The target is a globin, a member of a family of helical proteins known for carrying heme. The site lies across several of its helices and the loops beside them, and mixes hydrophobic side chains with polar and positively charged ones.

Target sequence: MNLDPNVTPYEEIGGAATIRKLVKAFYARVRKHPDLAPIFPGDWAETERKQYLFLTQFLGGPSLYSQEFGHPMLRARHLKFPVTPKRAEAWLSCMQSAMDDIQLKGDIREFIWQRLVQTAHHMVNTNND

The starting binder is a 63-residue minibinder with three helices: MSEEEEKAVLLTLEILRWFGVINREEVREQFEEYRSLSEEDRREFYREAFEEASDYFFELFYS

Predicted structure:
């Protein structure tokens, strides 16, 4: 795991090319998943584009998401679709498989993965009734 | 002090920086503050930092 402030996870995994491959592989699985597919609006090209922008910035790449969308108002958006244990597990499974599909490996993969798992567990515990 | 906990805190602060919530100086200052706290206060700091970042984590799942 690299903690150098001048080397972002975005750069360490391979930048835009890797993010594009990851997002494509991820949503190829999500759109077929019965617990996840209904959550999304149905325009998968737009969903993939939005996630590419967000994940890029989430990993320290260019601020393209914020430039187009501003600060995410996630609480209001998620009131319709709470993060349940079943959904979190499905999401993580799709993401883990997508990482395998594109052969994302090494300590940086494990670091990102552990953060996603922690995030999922936190969201399940704090946003579900 | 857990090395894994410190890494998680620093990444959380870096995510806030990448989204423009705090600047690079604030990351350093807040991380130094975190390291000066007792174990009990460190856990509270981490929970608060993670909660601030959670809107961005939810967007990751929702997008």
């Amino acid at each position: 795991m690299n903690l150098d402030p001048n080397v972002t996870p975005y750069e360490e995994i391979g930048g835009a090319a890797t993010i594009r491959k990851l997002v494509k592989a991820f949503y190829a699985r999500v759109r077929k998943h019965p617990d996840l597919a209904p959550i999304f609006p149905g325009d998968w090209a737009e969903t993939e584009r939005k996630q590419y922008l967000f994940l890029t910035q989430f990993l320290g790449g260019p601020s393209l998401y914020s430039q187009e969308f501003g600060h995410p108002m996630l609480r209001a958006r998620h009131l319709k679709f709470p993060v349940t244990p079943k959904r979190a597990e499905a999401w993580l499974s799709c993401m883990q498989s997508a990482m395998d599909d594109i052969q994302l490996k090494g300590d940086i993969r494990e670091f990102i993965w552990q953060r996603l798992v922690q995030t999922a567990h936190h969201m399940v515990n704090t946003n579900n009734d | 002090m857990s090395e894994e906990e410190e890494k998680a805190v620093l990444l959380t602060l870096e995510i806030l920086r990448w989204f423009g919530v705090i600047n690079r100086e604030e990351v350093r200052e807040q991380f130094e503050e975190y390291r000066s706290l007792s174990e009990e206060d460190r856990r509270e700091f981490y929970r608060e930092a993670f909660e601030e970042a959670s809107d961005y984590f939810f967007e990751l799942f929702y997008s």

All structures and binding effects described here are computed, and none is measured. Each candidate is made from the incumbent, the best design so far, and is compared with it.

## Candidate 1: F57V+Y62R

Both substitutions fall in binder helix 3, where F57 packs against target F58, T119 and M123, and Y62 rests on target H78. Against the target, the F57V+Y62R variant is predicted to perform worse than the incumbent. The model cannot place it with confidence, so its contacts are unknown. Losing aromatic surface is a plausible cause, though either position could be responsible. The starting design stays.

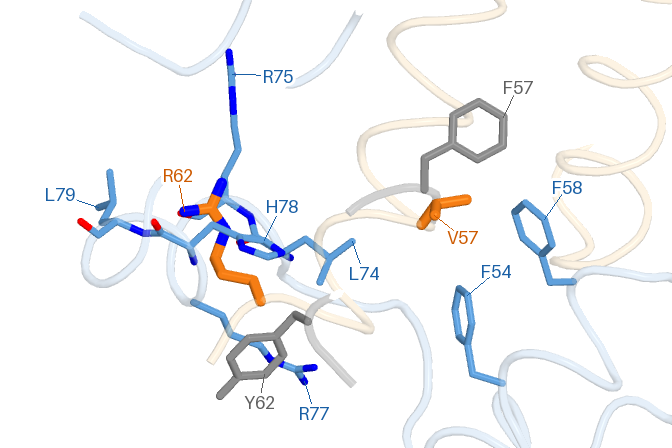
F57V+Y62R near target F58, R77 and H78, with old side chains in gray, new ones in orange and target residues in blue. Throughout, dashed lines are the polar contacts of just the one model drawn; only those that persist from model to model count as bonds in the text.

## Candidate 2: W18D+F61M

W18, in binder helix 1, lies against target P9, F58, L59 and G60 and makes a backbone hydrogen bond to target Q57. F61, in helix 3, touches target W91 and A120.

Per the model, W18D+F61M probably enhances recognition of the target by a large margin. D18 still touches target F58 and forms a salt bridge with target R115. M61 keeps the packing and backbone hydrogen bond at target W91 and trades A120 for V83, while binder I15 gains target H122 and M123. The charge pair and the more flexible methionine may both help, but neither is tested alone. Both carry forward.

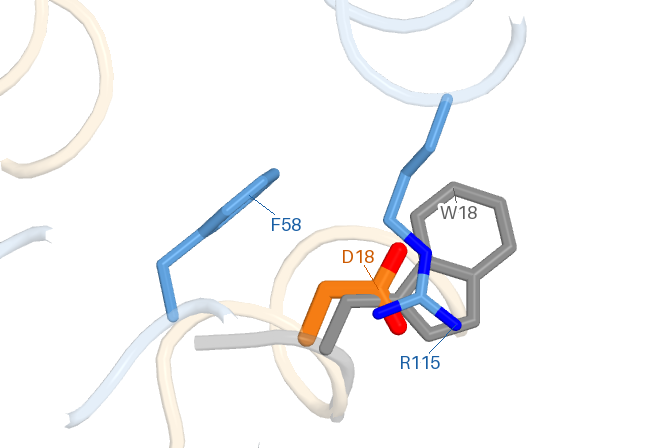
W18D beside target F58 and R115, with the two designs superimposed.

## Candidate 3: Y56L+Y62A

In the incumbent, binder Y56 packs against target F54, H71 and P72. Binder Y62 now sits among target I39, F81, P82 and V83, hydrogen bonding to the backbone of F81 and P82. Swap in Y56L+Y62A and the binder ends up much weaker in the prediction. No reliable pose emerges. Leucine lacks a flat ring and alanine fills little space, so both patches may be left poorly covered. The pair is dropped.

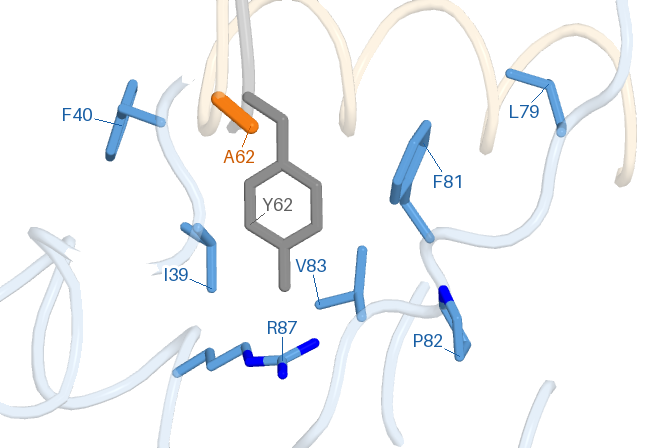
Y62A with target I39, F81, P82 and V83.

## Candidate 4: Y46F

Y46, in binder helix 3, only grazes target H122 and T126. Against the target, the Y46F variant is predicted to perform better than the incumbent. F46 packs against target N128. The substitution removes only a hydroxyl, which makes no hydrogen bond to the target, so the ring may settle more easily without a polar group to accommodate. Y46F joins the incumbent.

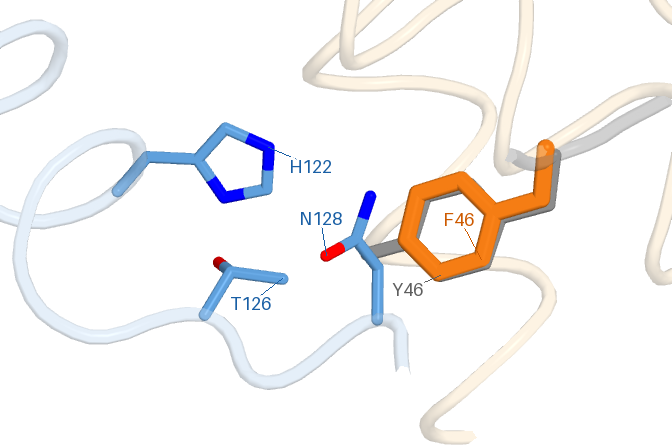
Y46F near target H122, T126 and N128.

## Candidate 5: V21A+Y56W

V21 sits in a binder loop with no lasting target contact. Binder Y56 packs against target F54, H71 and P72 and hydrogen bonds to H71. Per the model, V21A+Y56W probably enhances recognition of the target. W56 loses the hydrogen bond but keeps the packing and extends it to target Y65, while A21 just brushes target H71. The broader ring is the likelier contributor on this largely aromatic patch, although the pair leaves that unproven. Both are kept.

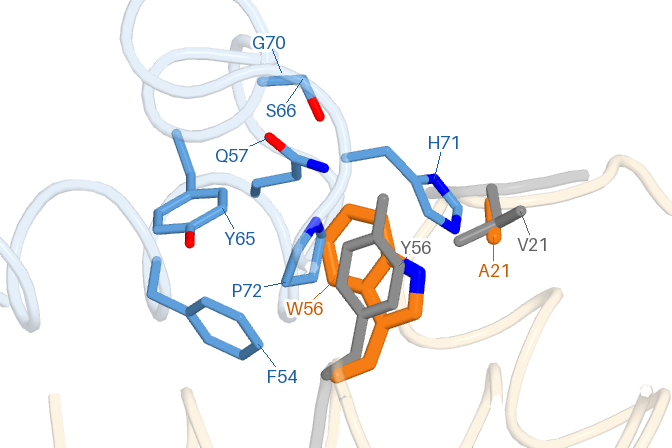
V21A+Y56W with target F54, Y65, H71 and P72.

## Candidate 6: A8K

A8, in binder helix 1, makes a backbone hydrogen bond to target H122. Swap in A8K and the binder is expected to bind about as well as the incumbent. K8 packs against that histidine instead, and binder F46 and Y62 pick up target T126 and F40, respectively. The position appears to have room for a long side chain without rewarding it. A8 stays.

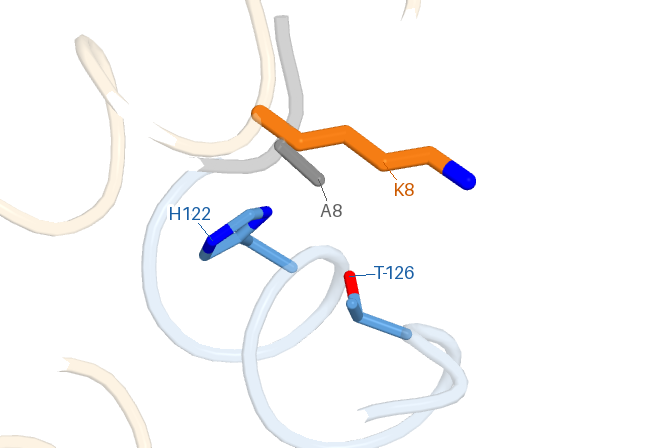
A8K beside target H122 and T126.

## Candidate 7: L11E+F57L

L11, in binder helix 1, packs against target Q118 and H122. Binder F57 is now surrounded by target V83, T119, A120, M123 and V124. Against the target, the L11E+F57L variant is predicted to perform far worse than the incumbent.

E11 hydrogen bonds to target H122 but loses Q118, and L57 retains only target V83 and M123. Binder F46 and F50 also leave target N128. Leucine probably underfills the hydrophobic pocket, in line with the valine in candidate 1, but placing a charge at position 11 may cost something too. Neither is kept.

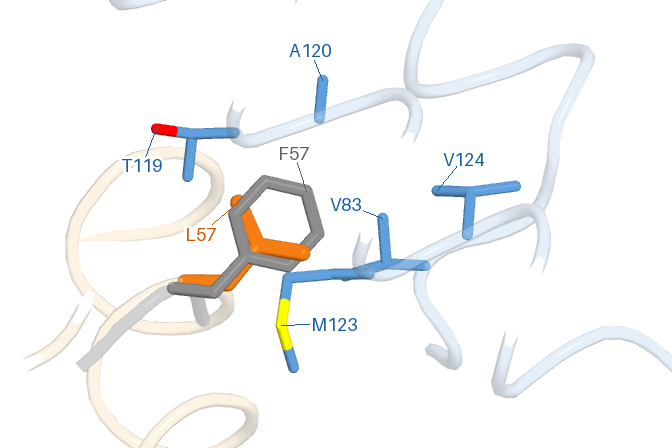
F57L among target V83, T119, A120, M123 and V124.

## Candidate 8: W56Y+F58K

Binder W56 covers target F54, Y65, H71 and P72, and binder F58 lies against target R77 and H78. Per the model, W56Y+F58K probably impairs recognition of the target. Y56 regains the hydrogen bond to target H71 but loses Y65, and K58 leaves target R77 and H78 for V83. The result fits a preference for tryptophan at 56, though a positive lysine near the target's arginine could also explain it. The incumbent stands.

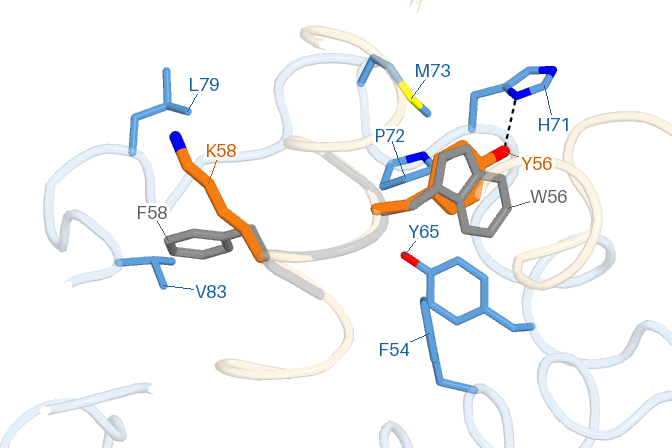
W56Y+F58K with target F54, Y65, H71, P72 and V83.

## Candidate 9: S63D

S63, the binder's C-terminal residue, touches target Q51. Swap in S63D and the binder ends up weaker, according to the model. D63 packs against target K50 instead, but no salt bridge appears. One possibility is that the carboxylate gives up surrounding water without gaining a firm charge partner. The serine remains.

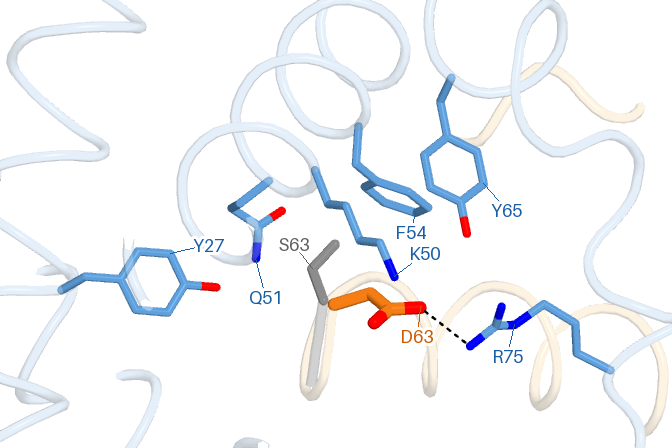
S63D near target K50 and Q51.

## Candidate 10: R47V+E52T

In binder helix 3, R47 makes only glancing contact with target N128, while E52 packs against and hydrogen bonds to target H71. Against the target, the R47V+E52T variant is predicted to perform worse than the incumbent. V47 has no consistent target contact, and T52 touches target H71 without the hydrogen bond. That lost bond may matter, as may the poorer fit of these beta-branched residues to a helix. Both are set aside.

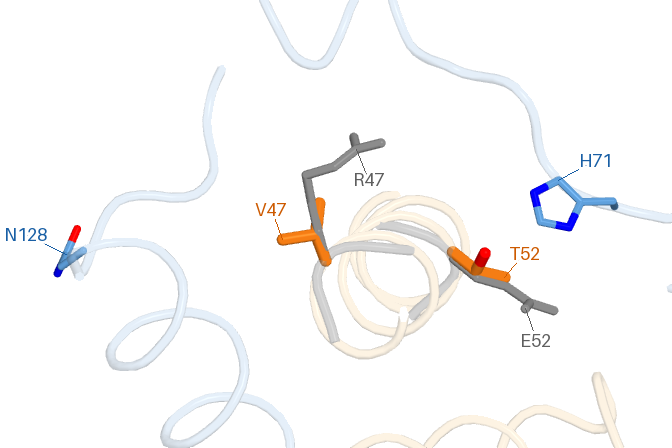
R47V+E52T with target H71 and N128.

## Candidate 11: L60M

L60, in binder helix 3, packs against target F54, W91 and L116, and its backbone hydrogen bonds to target Q51. Per the model, L60M probably leaves recognition of the target intact. M60 preserves all of these contacts and also reaches target F58. The pocket seems to accept either hydrophobic side chain, and the extra contact brings no clear gain. L60 is retained.

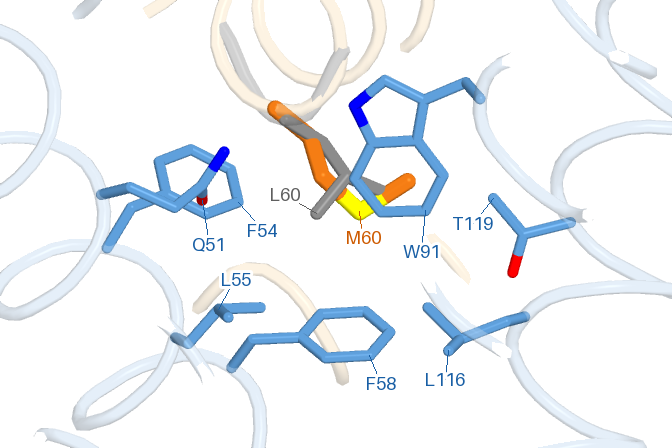
L60M among target Q51, F54, F58, W91 and L116.

## Candidate 12: L60V+M61S

Binder L60 occupies the pocket lined by target F54, W91 and L116, and its neighbor M61 packs against target V83 and W91. Swap in L60V+M61S and the computed binding ends up much weaker. The model finds no dependable placement. Shortening both side chains and making one polar probably strips away the packing around target W91, though their shares cannot be separated. The incumbent is unchanged.

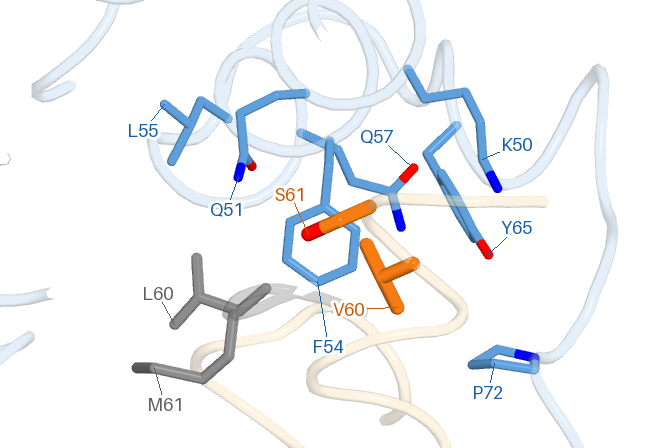
L60V+M61S near target Q51, F54 and L55, with the two designs superimposed.

## Candidate 13: R47K+E59D

Binder R47 skims target N128. E59, in helix 3, packs against target F54, Y65, P72 and L74 and hydrogen bonds to Y65. Against the target, the R47K+E59D variant is predicted to perform on par with the incumbent. K47 skims the same asparagine, and D59 loses target L74 but keeps the rest, including the hydrogen bond. Conserving the charges and that bond may be enough. Neither substitution is adopted.

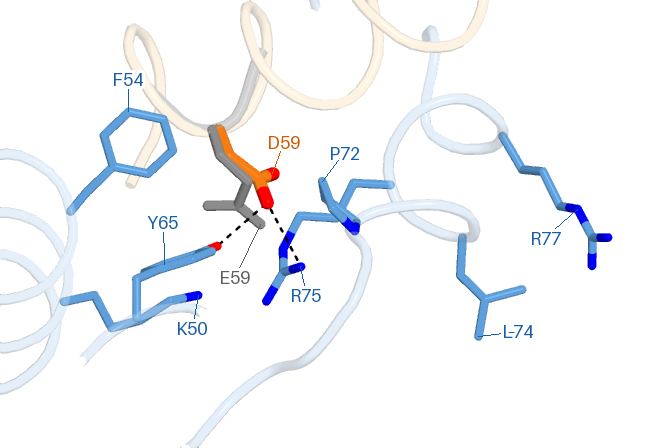
E59D with target F54, Y65, P72 and L74.

## Candidate 14: L11F+M61F

Binder L11 touches target Q118 and H122, and binder M61 touches target V83 and W91. Per the model, L11F+M61F probably impairs recognition of the target severely. F11 keeps the leucine's partners, F61 adds target A88 and A120, and binder F58 loses target R77. These contacts do not readily explain so large a drop. Rigid rings may crowd the interface, which would agree with the gain in candidate 2, where F61 is replaced, but position 61 is never varied alone. The pair is discarded.

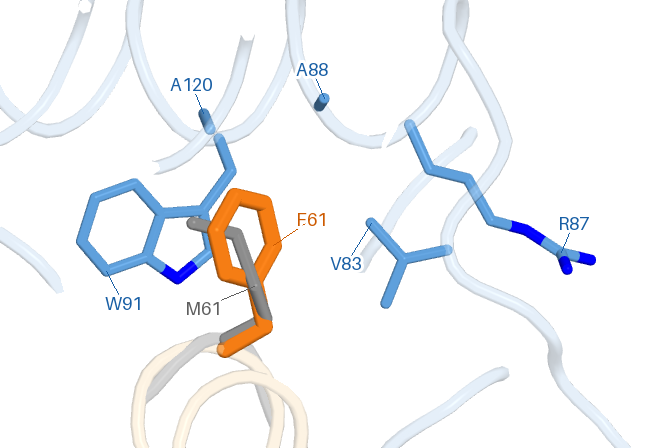
M61F among target V83, A88, W91 and A120.

## Candidate 15: M61I+Y62F

Binder M61 rests on target V83 and W91. Binder Y62 packs against target I39, F81 and V83 and hydrogen bonds to the backbone of target P82. Swap in M61I+Y62F and the predicted binding stays about level with the incumbent's.

I61 keeps the methionine's contacts, and F62 keeps the ring's packing without the hydrogen bond. Binder E51 gains a salt bridge with target R77, while binder F58 shifts from target R77 and H78 to A76. The hydroxyl at 62 looks dispensable, unless other changes offset its loss. M61 and Y62 stay.

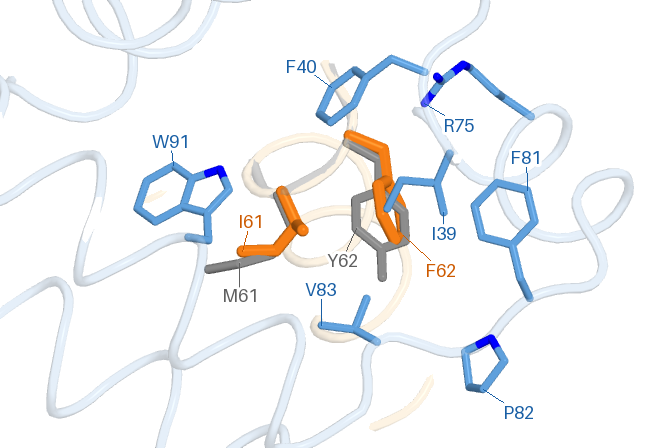
M61I+Y62F with target I39, F81, P82, V83 and W91.

## Candidate 16: F58H

Binder F58, in helix 3, packs against target R77 and H78. Against the target, the F58H variant is predicted to perform on par with the incumbent. H58 instead touches target L79 and V83 and hydrogen bonds to the backbone of target F81. The smaller, polar ring seems to exchange one set of loop contacts for another of similar value. The phenylalanine is kept.

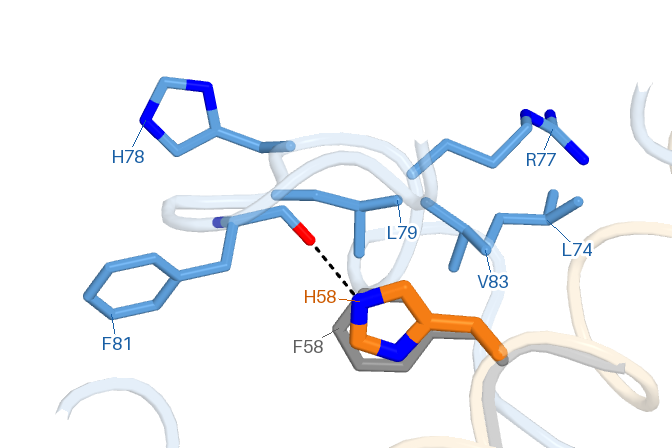
F58H near target R77, H78, L79, F81 and V83.

## Candidate 17: Y62W+S63V

Binder Y62 sits against target I39, F81 and V83 with its hydrogen bond to the target P82 backbone, and binder S63 touches target Q51. Per the model, Y62W+S63V probably leaves recognition of the target intact. W62 spreads over target L36, I39, F40, V83, R87 and W91 and hydrogen bonds to the target F81 backbone. V63 packs against target K50 and Q51, and both new residues make backbone hydrogen bonds to target R77. The contacts do not explain why this wider footprint yields no gain. The incumbent holds.

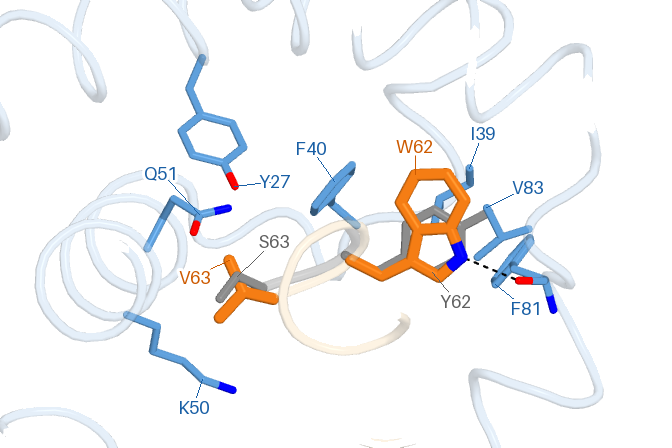
Y62W+S63V with target I39, F40, K50, Q51, F81 and V83.

## The resulting design

The best design overall is candidate 5, which carries W18D+V21A+Y46F+Y56W+F61M relative to the start. It is predicted to bind far better than the starting design, and its interface is modelled with confidence.

Final sequence: MSEEEEKAVLLTLEILRDFGAINREEVREQFEEYRSLSEEDRREFFREAFEEASDWFFELMYS

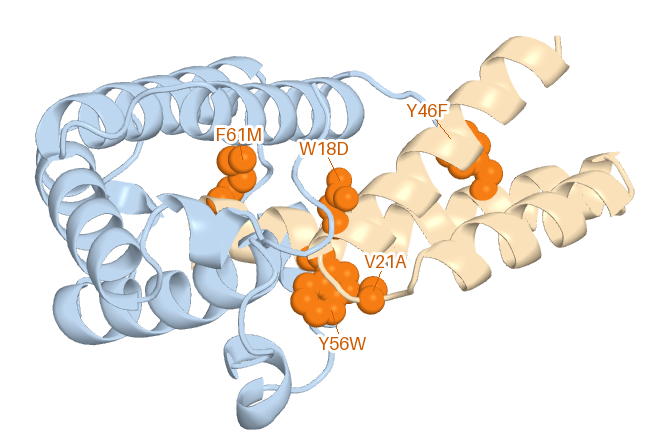
The whole final complex, with the target in pale blue, the binder in pale orange and side chains that differ from the start as orange spheres.

## What this target wants

The predictions favor an interface carried by the end of binder helix 3. They favor tryptophan at 56 against target F54, Y65, H71 and P72, and phenylalanine at 57 in the pocket around target T119 and M123. Near target W91, leucine or methionine suits position 60, and methionine or isoleucine suits 61. Position 62 accepts any of the large aromatic rings against target I39 and V83, and 58 accepts phenylalanine or histidine.

Around this core, the favored design places aspartate at 18 opposite target R115, glutamate at 52 by target H71, and an acidic residue at 59 hydrogen bonded to target Y65. It has leucine at 11 against target H122 and phenylalanine at 46 against target N128.

The predictions argue against shrinking the hydrophobic side chains at 56, 57 and 60 to 62, and against aspartate at 63. Glutamate or phenylalanine at 11, lysine at 58, phenylalanine at 61 and beta-branched residues at 47 and 52 also deserve caution. Most of this evidence comes from paired substitutions, so it is firmer for combinations than for single positions. Added contacts alone are a poor guide, since several candidates gain them with no predicted benefit.